# Substitutions in a minibinder against a PH domain-containing protein

The target was a PH domain-containing protein from [Clostridium] fimetarium.

Target sequence: MCIWLMFEEFTPISLKLSNNQIVAEHLKVEYAINIDDIKEIKIITQLPRTQKRMGTGMDKLEKGSFSVDGYGDCDLCLNPQNKTFIVVTTASNTYFLSDEDNAVTQKVYEEVEKSNIIYH

Starting binder sequence: HNESEESEIEKAERRREMKYMIVHIAMQIYMKIMDKLMKEKEKAEKKGDEKEVERTERKMMLVYLIMRQILMILLAAV

Here is the predicted structure of the unmutated complex.
Amino acid sequence: MCIWLMFEEFTPISLKLSNNQIVAEHLKVEYAINIDDIKEIKIITQLPRTQKRMGTGMDKLEKGSFSVDGYGDCDLCLNPQNKTFIVVTTASNTYFLSDEDNAVTQKVYEEVEKSNIIYH
Amino acid sequence: HNESEESEIEKAERRREMKYMIVHIAMQIYMKIMDKLMKEKEKAEKKGDEKEVERTERKMMLVYLIMRQILMILLAAV
Repeated sequence: MCIWLMFEEFTPISLKLSNNQIVAEHLKVEYAINIDDIKEIKIITQLPRTQKRMGTGMDKLEKGSFSVDGYGDCDLCLNPQNKTFIVVTTASNTYFLSDEDNAVTQKVYEEVEKSNIIYH
Repeated sequence: HNESEESEIEKAERRREMKYMIVHIAMQIYMKIMDKLMKEKEKAEKKGDEKEVERTERKMMLVYLIMRQILMILLAAV
């Protein structure tokens, strides 16, 4: 257990684009979001308050189901110490995601915006 | 072309690689220390020395907390 806790918190999270999907990984693929299913994507620099429902909440990792102020229950895979996050809304869910590095999070956002105009 | 943006992505990839290396090295050290303590705990259990079992378990928790703090500091520096 103590080895697992150390491994889980300190393994970097990853956010990337692959096969027309936003892929959020931490140890394994946590979420794969088809770009075609995205109704809205936003970039934010201040994470609203979160409260864990079902998942992992550590100093460098929030992963799983959380309540997010202003959004209700959402799925997270992010480092709350980051400065940059994306908010991805589909018909059925809202995701709060980040890469370990803020520049990568920004790049993913820009590529989703460029590759397809998201229609309402 | 966005050369400064690509330079930032390259820096991010290098930071990620450095973080994986730091975590890997730290985990190797941590696991070696914990393996030694687990063997000490097994010896104490075989002798029925409950005080030594508890002392060893406290050492294991302390090692965890110290290594966690060291990793927090090292990774923040990258």

Computation, not experiment, underlies every structure and every effect on binding described here.

Variant 1. R15Q replaced Arg15 in the binder's first helix, which formed a salt bridge with target Asp101. In this binder, the substitution was predicted to reduce binding. The variant could not be placed reliably on the target, perhaps because neutral glutamine lacked the attraction to aspartate. The starting design remained the parent, the design on which the next substitution was made.

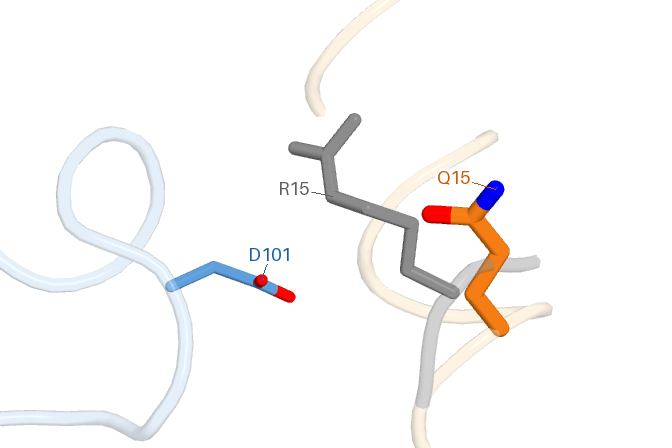
R15Q is shown with target Asp101, with the old side chain in gray, the new one in orange and target residues in blue. Only one of the repeated predictions is pictured each time, with dashes for its possible hydrogen bonds; the text follows the consensus of the predictions, so the two can differ.

Variant 2. M27Y put tyrosine in place of first-helix Met27, which lay against target Met6. The M27Y form was predicted to grip the target about as tightly as the parent and was not kept. Tyr27 touched target Phe7 instead, apparently trading one nonpolar contact for another of similar value.

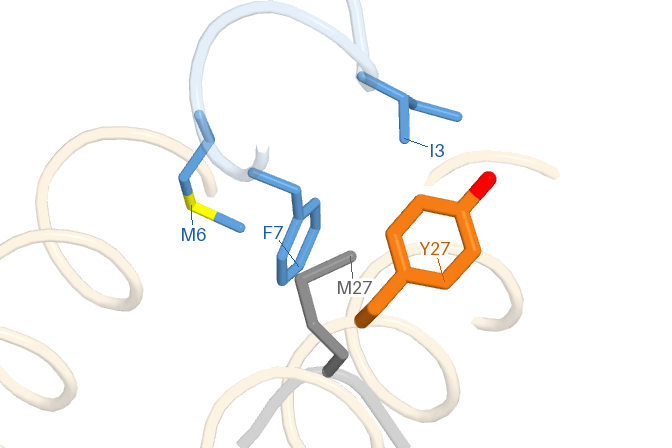
M27Y is shown with target Ile3, Met6 and Phe7.

Variant 3. M27F exchanged the same methionine, beside target Met6, for phenylalanine. The computed outcome was no real change in binding, so the parent stayed. Phe27 met target Ile3 and Phe7, suggesting that an aromatic ring fitted here, with or without a hydroxyl, but offered no advantage.

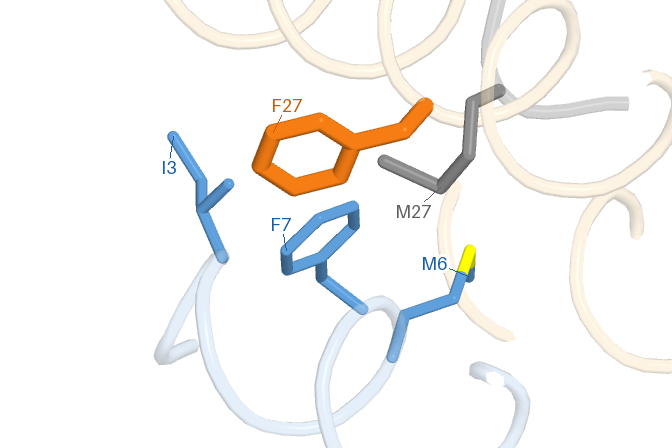
M27F is shown with target Ile3, Met6 and Phe7.

Variant 4. R68W replaced second-helix Arg68, which rested on target Met6 and Phe10 and formed salt bridges with target Glu9 and Asp59. Of the two designs, the better predicted binder was the parent, by far. No dependable binding arrangement emerged for the variant. Tryptophan can cover nonpolar surface, but presumably could not replace arginine's pairing with the acidic residues.

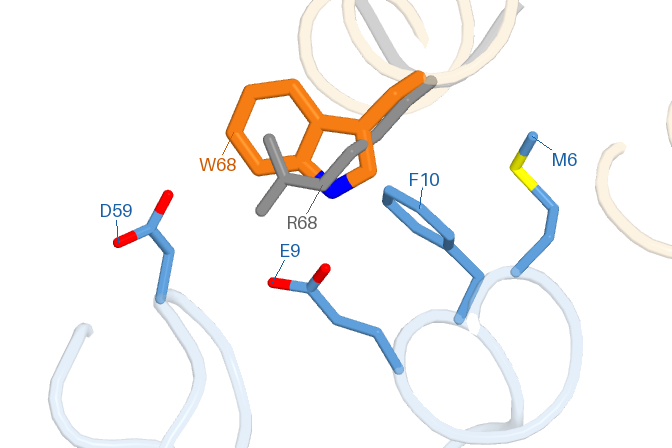
R68W is overlaid on the parent's pose, with target Met6, Glu9, Phe10 and Asp59.

Variant 5. M72Y changed second-helix Met72, which contacted target Phe10 and Lys60. The substitution left predicted binding essentially unaltered and was not carried forward. Tyr72 kept those contacts and added a hydrogen bond to target Gln81. Such a bond may bring little when it merely replaces bonds to water.

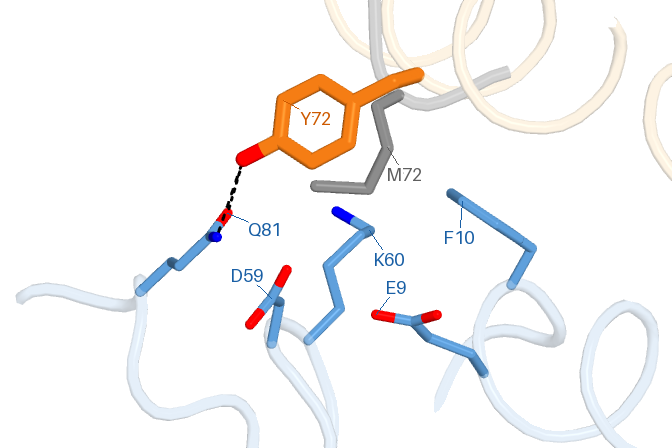
M72Y is shown with target Phe10, Lys60 and Gln81.

Variant 6. A12R lengthened first-helix Ala12, which sat against target Asp101. The A12R form gripped the target less tightly in the prediction and was dropped. Its placement was uncertain. Although arginine can pair with aspartate, this spot may have had room only for a small side chain.

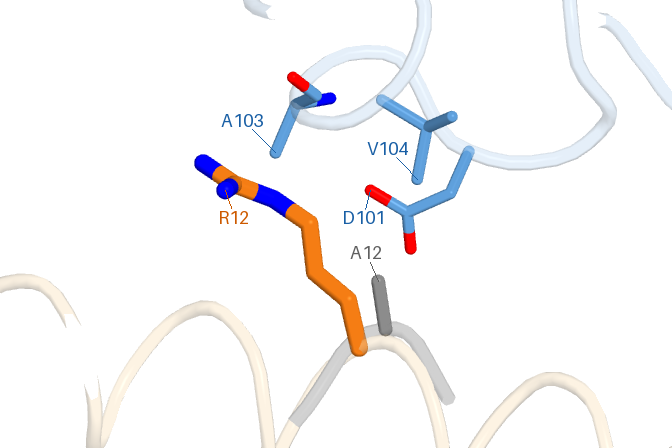
A12R is overlaid on the parent's pose, with target Asp101, Ala103 and Val104.

Variant 7. R15F swapped the binder's Arg15, the salt-bridge partner of target Asp101, for phenylalanine. The outcome was a large predicted loss of binding, and arginine stayed. The model gave no trustworthy complex. Like glutamine, phenylalanine removed the charge, and its nonpolar ring probably suited the acidic surroundings even less.

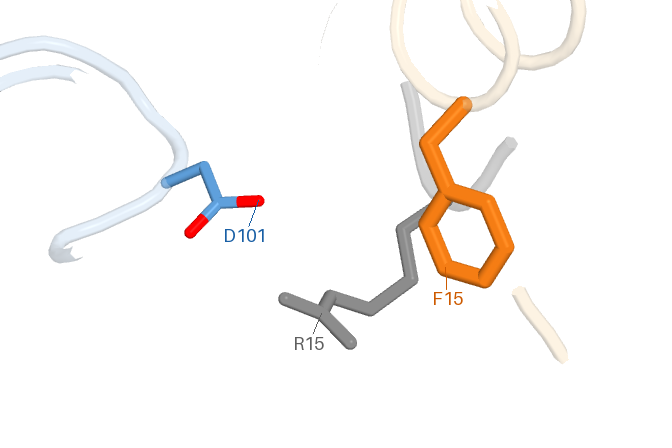
R15F is shown with target Asp101.

Variant 8. Y64S shortened second-helix Tyr64, which leaned on target Met6. Neither parent nor variant was clearly the better predicted binder, so the parent was retained. Ser64 only grazed that methionine, while binder Met27 lost contact with it and binder Met72 with target Lys60. These contacts and the tyrosine ring therefore seemed to contribute little.

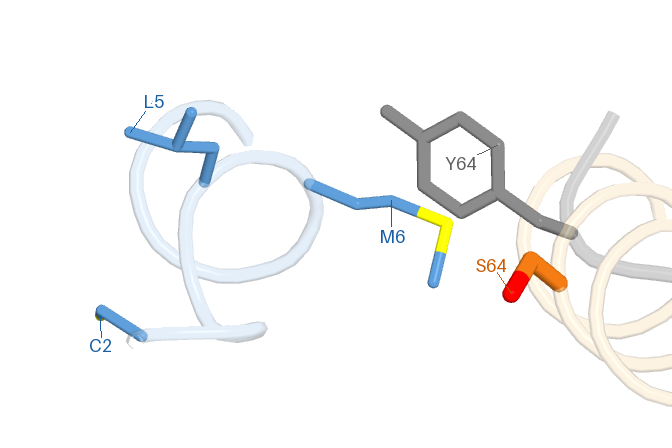
Y64S is shown with target Cys2, Leu5 and Met6.

Variant 9. M31F replaced first-helix Met31, which touched target Ile3. In this binder, the substitution made no appreciable difference to computed binding and was set aside. Phe31 touched the same isoleucine, so either hydrophobic side chain appeared adequate.

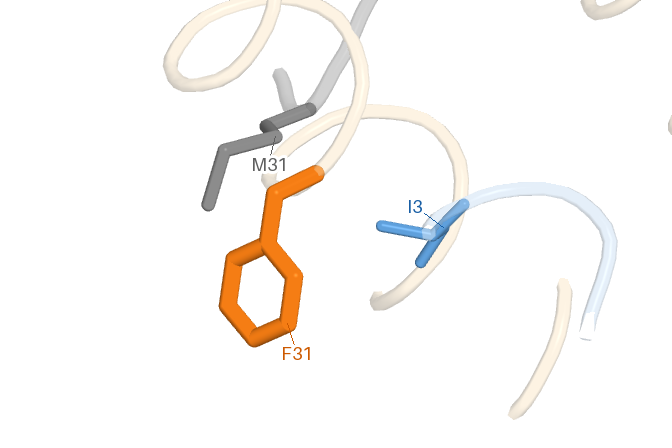
M31F is shown with target Ile3.

Variant 10. R68N put asparagine in place of binder Arg68, which spanned target Met6, Glu9, Phe10 and Asp59. The R68N form was predicted to hold the target far less tightly and was discarded. Its contacts could not be assigned with confidence. With both a large and a small neutral replacement faring badly, the position likely needed arginine's charge and reach.

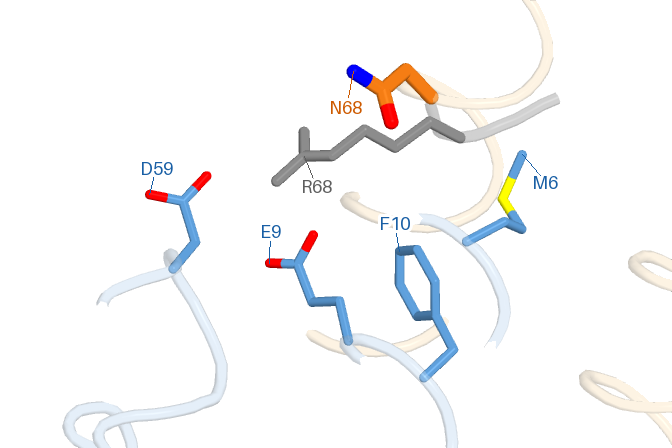
R68N is overlaid on the parent's pose, with target Met6, Glu9, Phe10 and Asp59.

Variant 11. Y30L changed first-helix Tyr30, which packed against target Ile3 and Met6. The result was a steep loss of modelled binding, leaving the parent in place. The variant had no well-defined position on the target. Leucine is hydrophobic too, so the length or flat ring of tyrosine may have been what mattered.

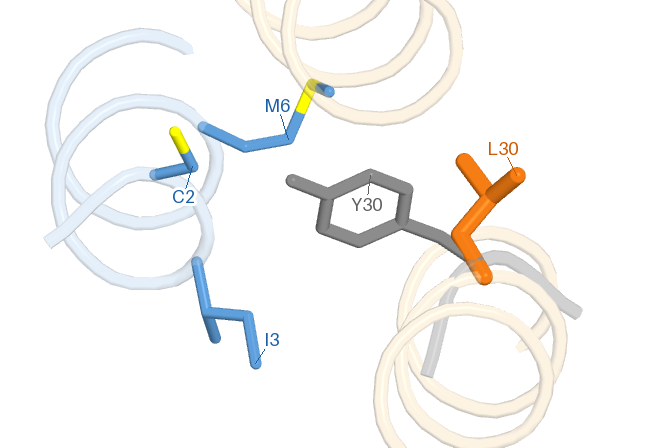
Y30L is overlaid on the parent's pose, with target Cys2, Ile3 and Met6.

Variant 12. K19T replaced first-helix Lys19, which lay along target Glu100 and formed a salt bridge with it. Between parent and variant, the parent was by a wide margin the better predicted binder. No reliable complex was obtained with threonine, which is uncharged and was probably too short to engage the glutamate.

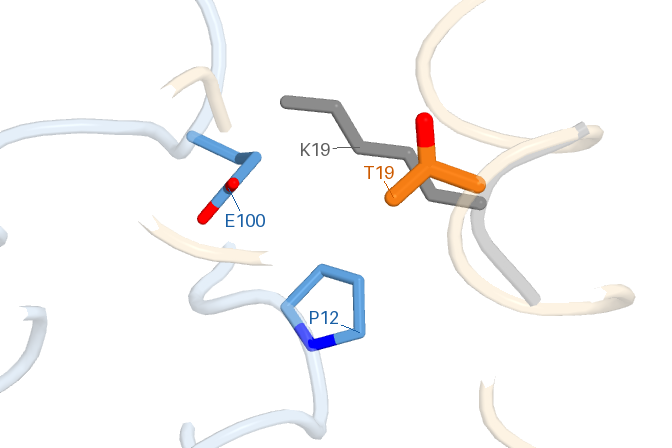
K19T is overlaid on the parent's pose, with target Pro12 and Glu100.

Variant 13. L71E introduced an acid at second-helix Leu71, which nestled against target Met6 and Phe10. The substitution sharply reduced predicted binding and was rejected. How the variant would sit remained unclear. Burying a carboxylate against nonpolar side chains is costly, which plausibly explained the loss.

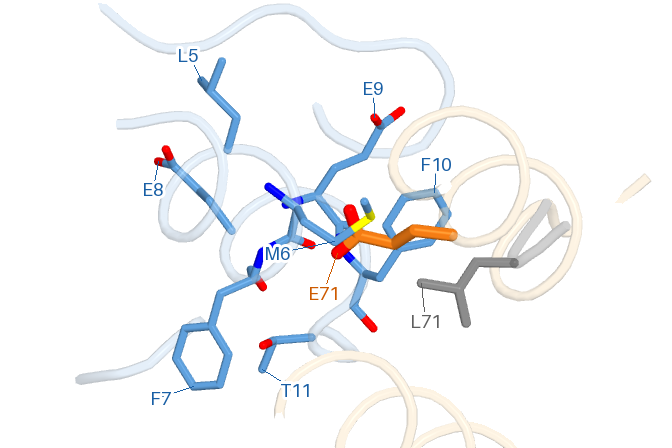
L71E is overlaid on the parent's pose, with target residues including Met6, Phe7 and Phe10.

Variant 14. M72E introduced the same acid at binder Met72, which touched target Phe10 and Lys60. The M72E form was predicted to grip the target more tightly and became the new parent. Glu72 still lay against Phe10 and now formed a salt bridge with Lys60, although binder Arg68 lost contact with target Met6. The likely benefit was a complementary charge, which neither methionine nor tyrosine had supplied.

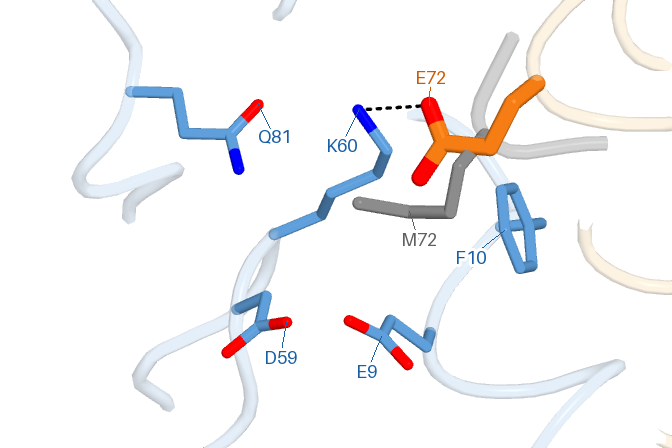
M72E is shown with target Phe10 and Lys60 and their neighbors.

Variant 15. M27K placed lysine at binder Met27, which in the new parent contacted target Met6 and Phe7. The outcome was a predicted gain in binding, making M72E+M27K the parent. Lys27 kept the Phe7 contact and formed no salt bridge. Elsewhere, binder Tyr30 and Met67 gained contact with target Phe7, and binder Arg68 returned to target Met6. The gain may have come from this surrounding packing, though the contacts did not explain why lysine encouraged it.

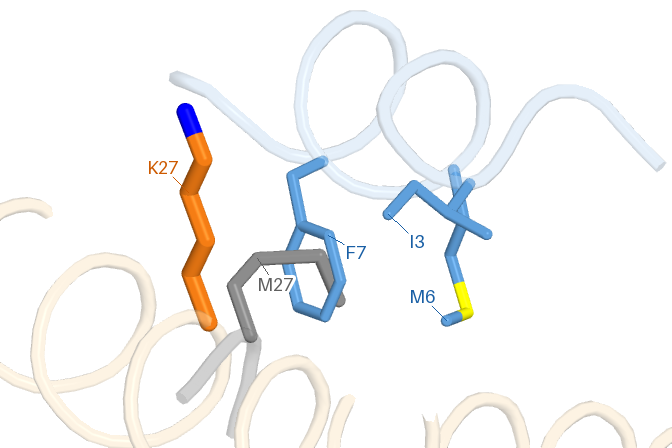
M27K is shown with target Ile3, Met6 and Phe7.

Variant 16. R15K exchanged binder Arg15, still paired with target Asp101, for lysine. Of parent and variant, neither emerged as the better predicted binder, and Arg15 was retained. Lys15 made no persistent contact with the target, and binder Tyr64 lost a contact with target Met1. Set beside the glutamine and phenylalanine results, this suggested that positive charge here mattered more than a particular salt bridge.

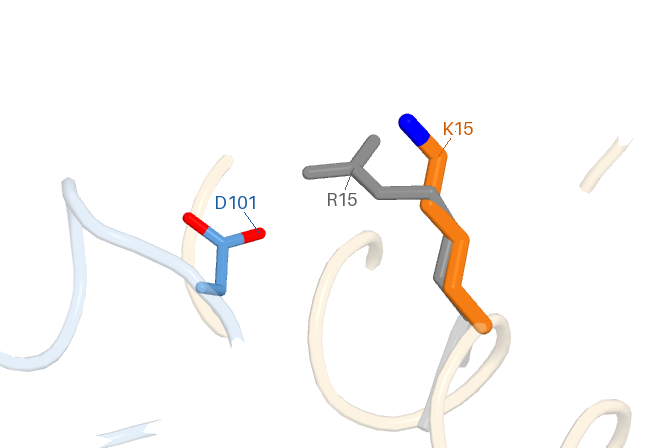
R15K is shown with target Asp101.

Variant 17. L75M replaced second-helix Leu75, which rested on target Phe10. In this binder, the substitution boosted predicted binding and was kept. Met75 stayed on Phe10, binder Arg68 recovered a salt bridge with target Asp59 that the parent lacked, and binder Tyr64 parted from target Met1. Flexible, unbranched methionine may have let the helix settle more favorably.

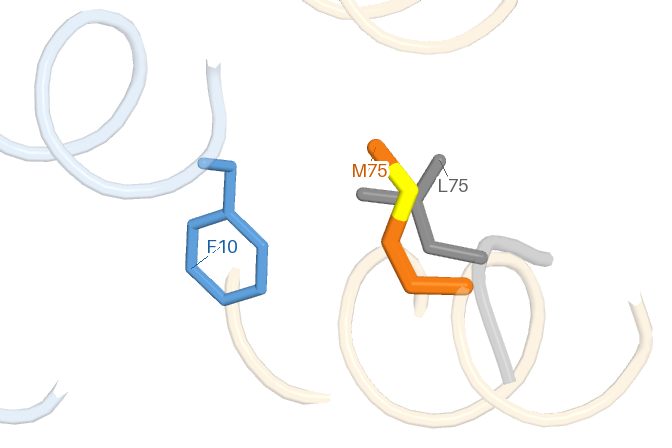
L75M is shown with target Phe10.

The best design overall carried M27K+M72E+L75M and was predicted to bind far better than the starting design, with a confidently modelled interface.

Final binder sequence: HNESEESEIEKAERRREMKYMIVHIAKQIYMKIMDKLMKEKEKAEKKGDEKEVERTERKMMLVYLIMRQILEILMAAV

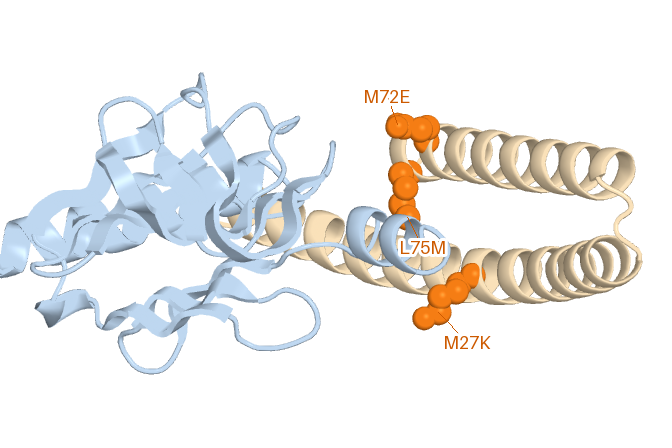
The whole final complex is shown with the target in pale blue, the binder in pale orange and the side chains of M27K+M72E+L75M as orange spheres.

For this target, the predictions favored a binder that covered the nonpolar patch of Ile3, Met6, Phe7 and Phe10 and matched the charges around it. On the binder, that meant an aromatic Tyr30, a hydrophobic Leu71 and a flexible Met75, with Arg68 reaching target Glu9 and Asp59, and Glu72 pairing with target Lys60. Opposite target Glu100 and Asp101, they favored positive charge at binder positions 19 and 15 and a small residue at 12. Lysine was preferred at binder position 27, apparently for indirect reasons, while positions 31 and 64 tolerated the substitutions tried.

The predictions disfavored removing the binder's positive charge at 15, 19 or 68, putting arginine at 12, trading the ring at 30 for leucine, and placing an acid at 71. Aromatic rings at 27, 31 or 72 brought no expected gain in binding.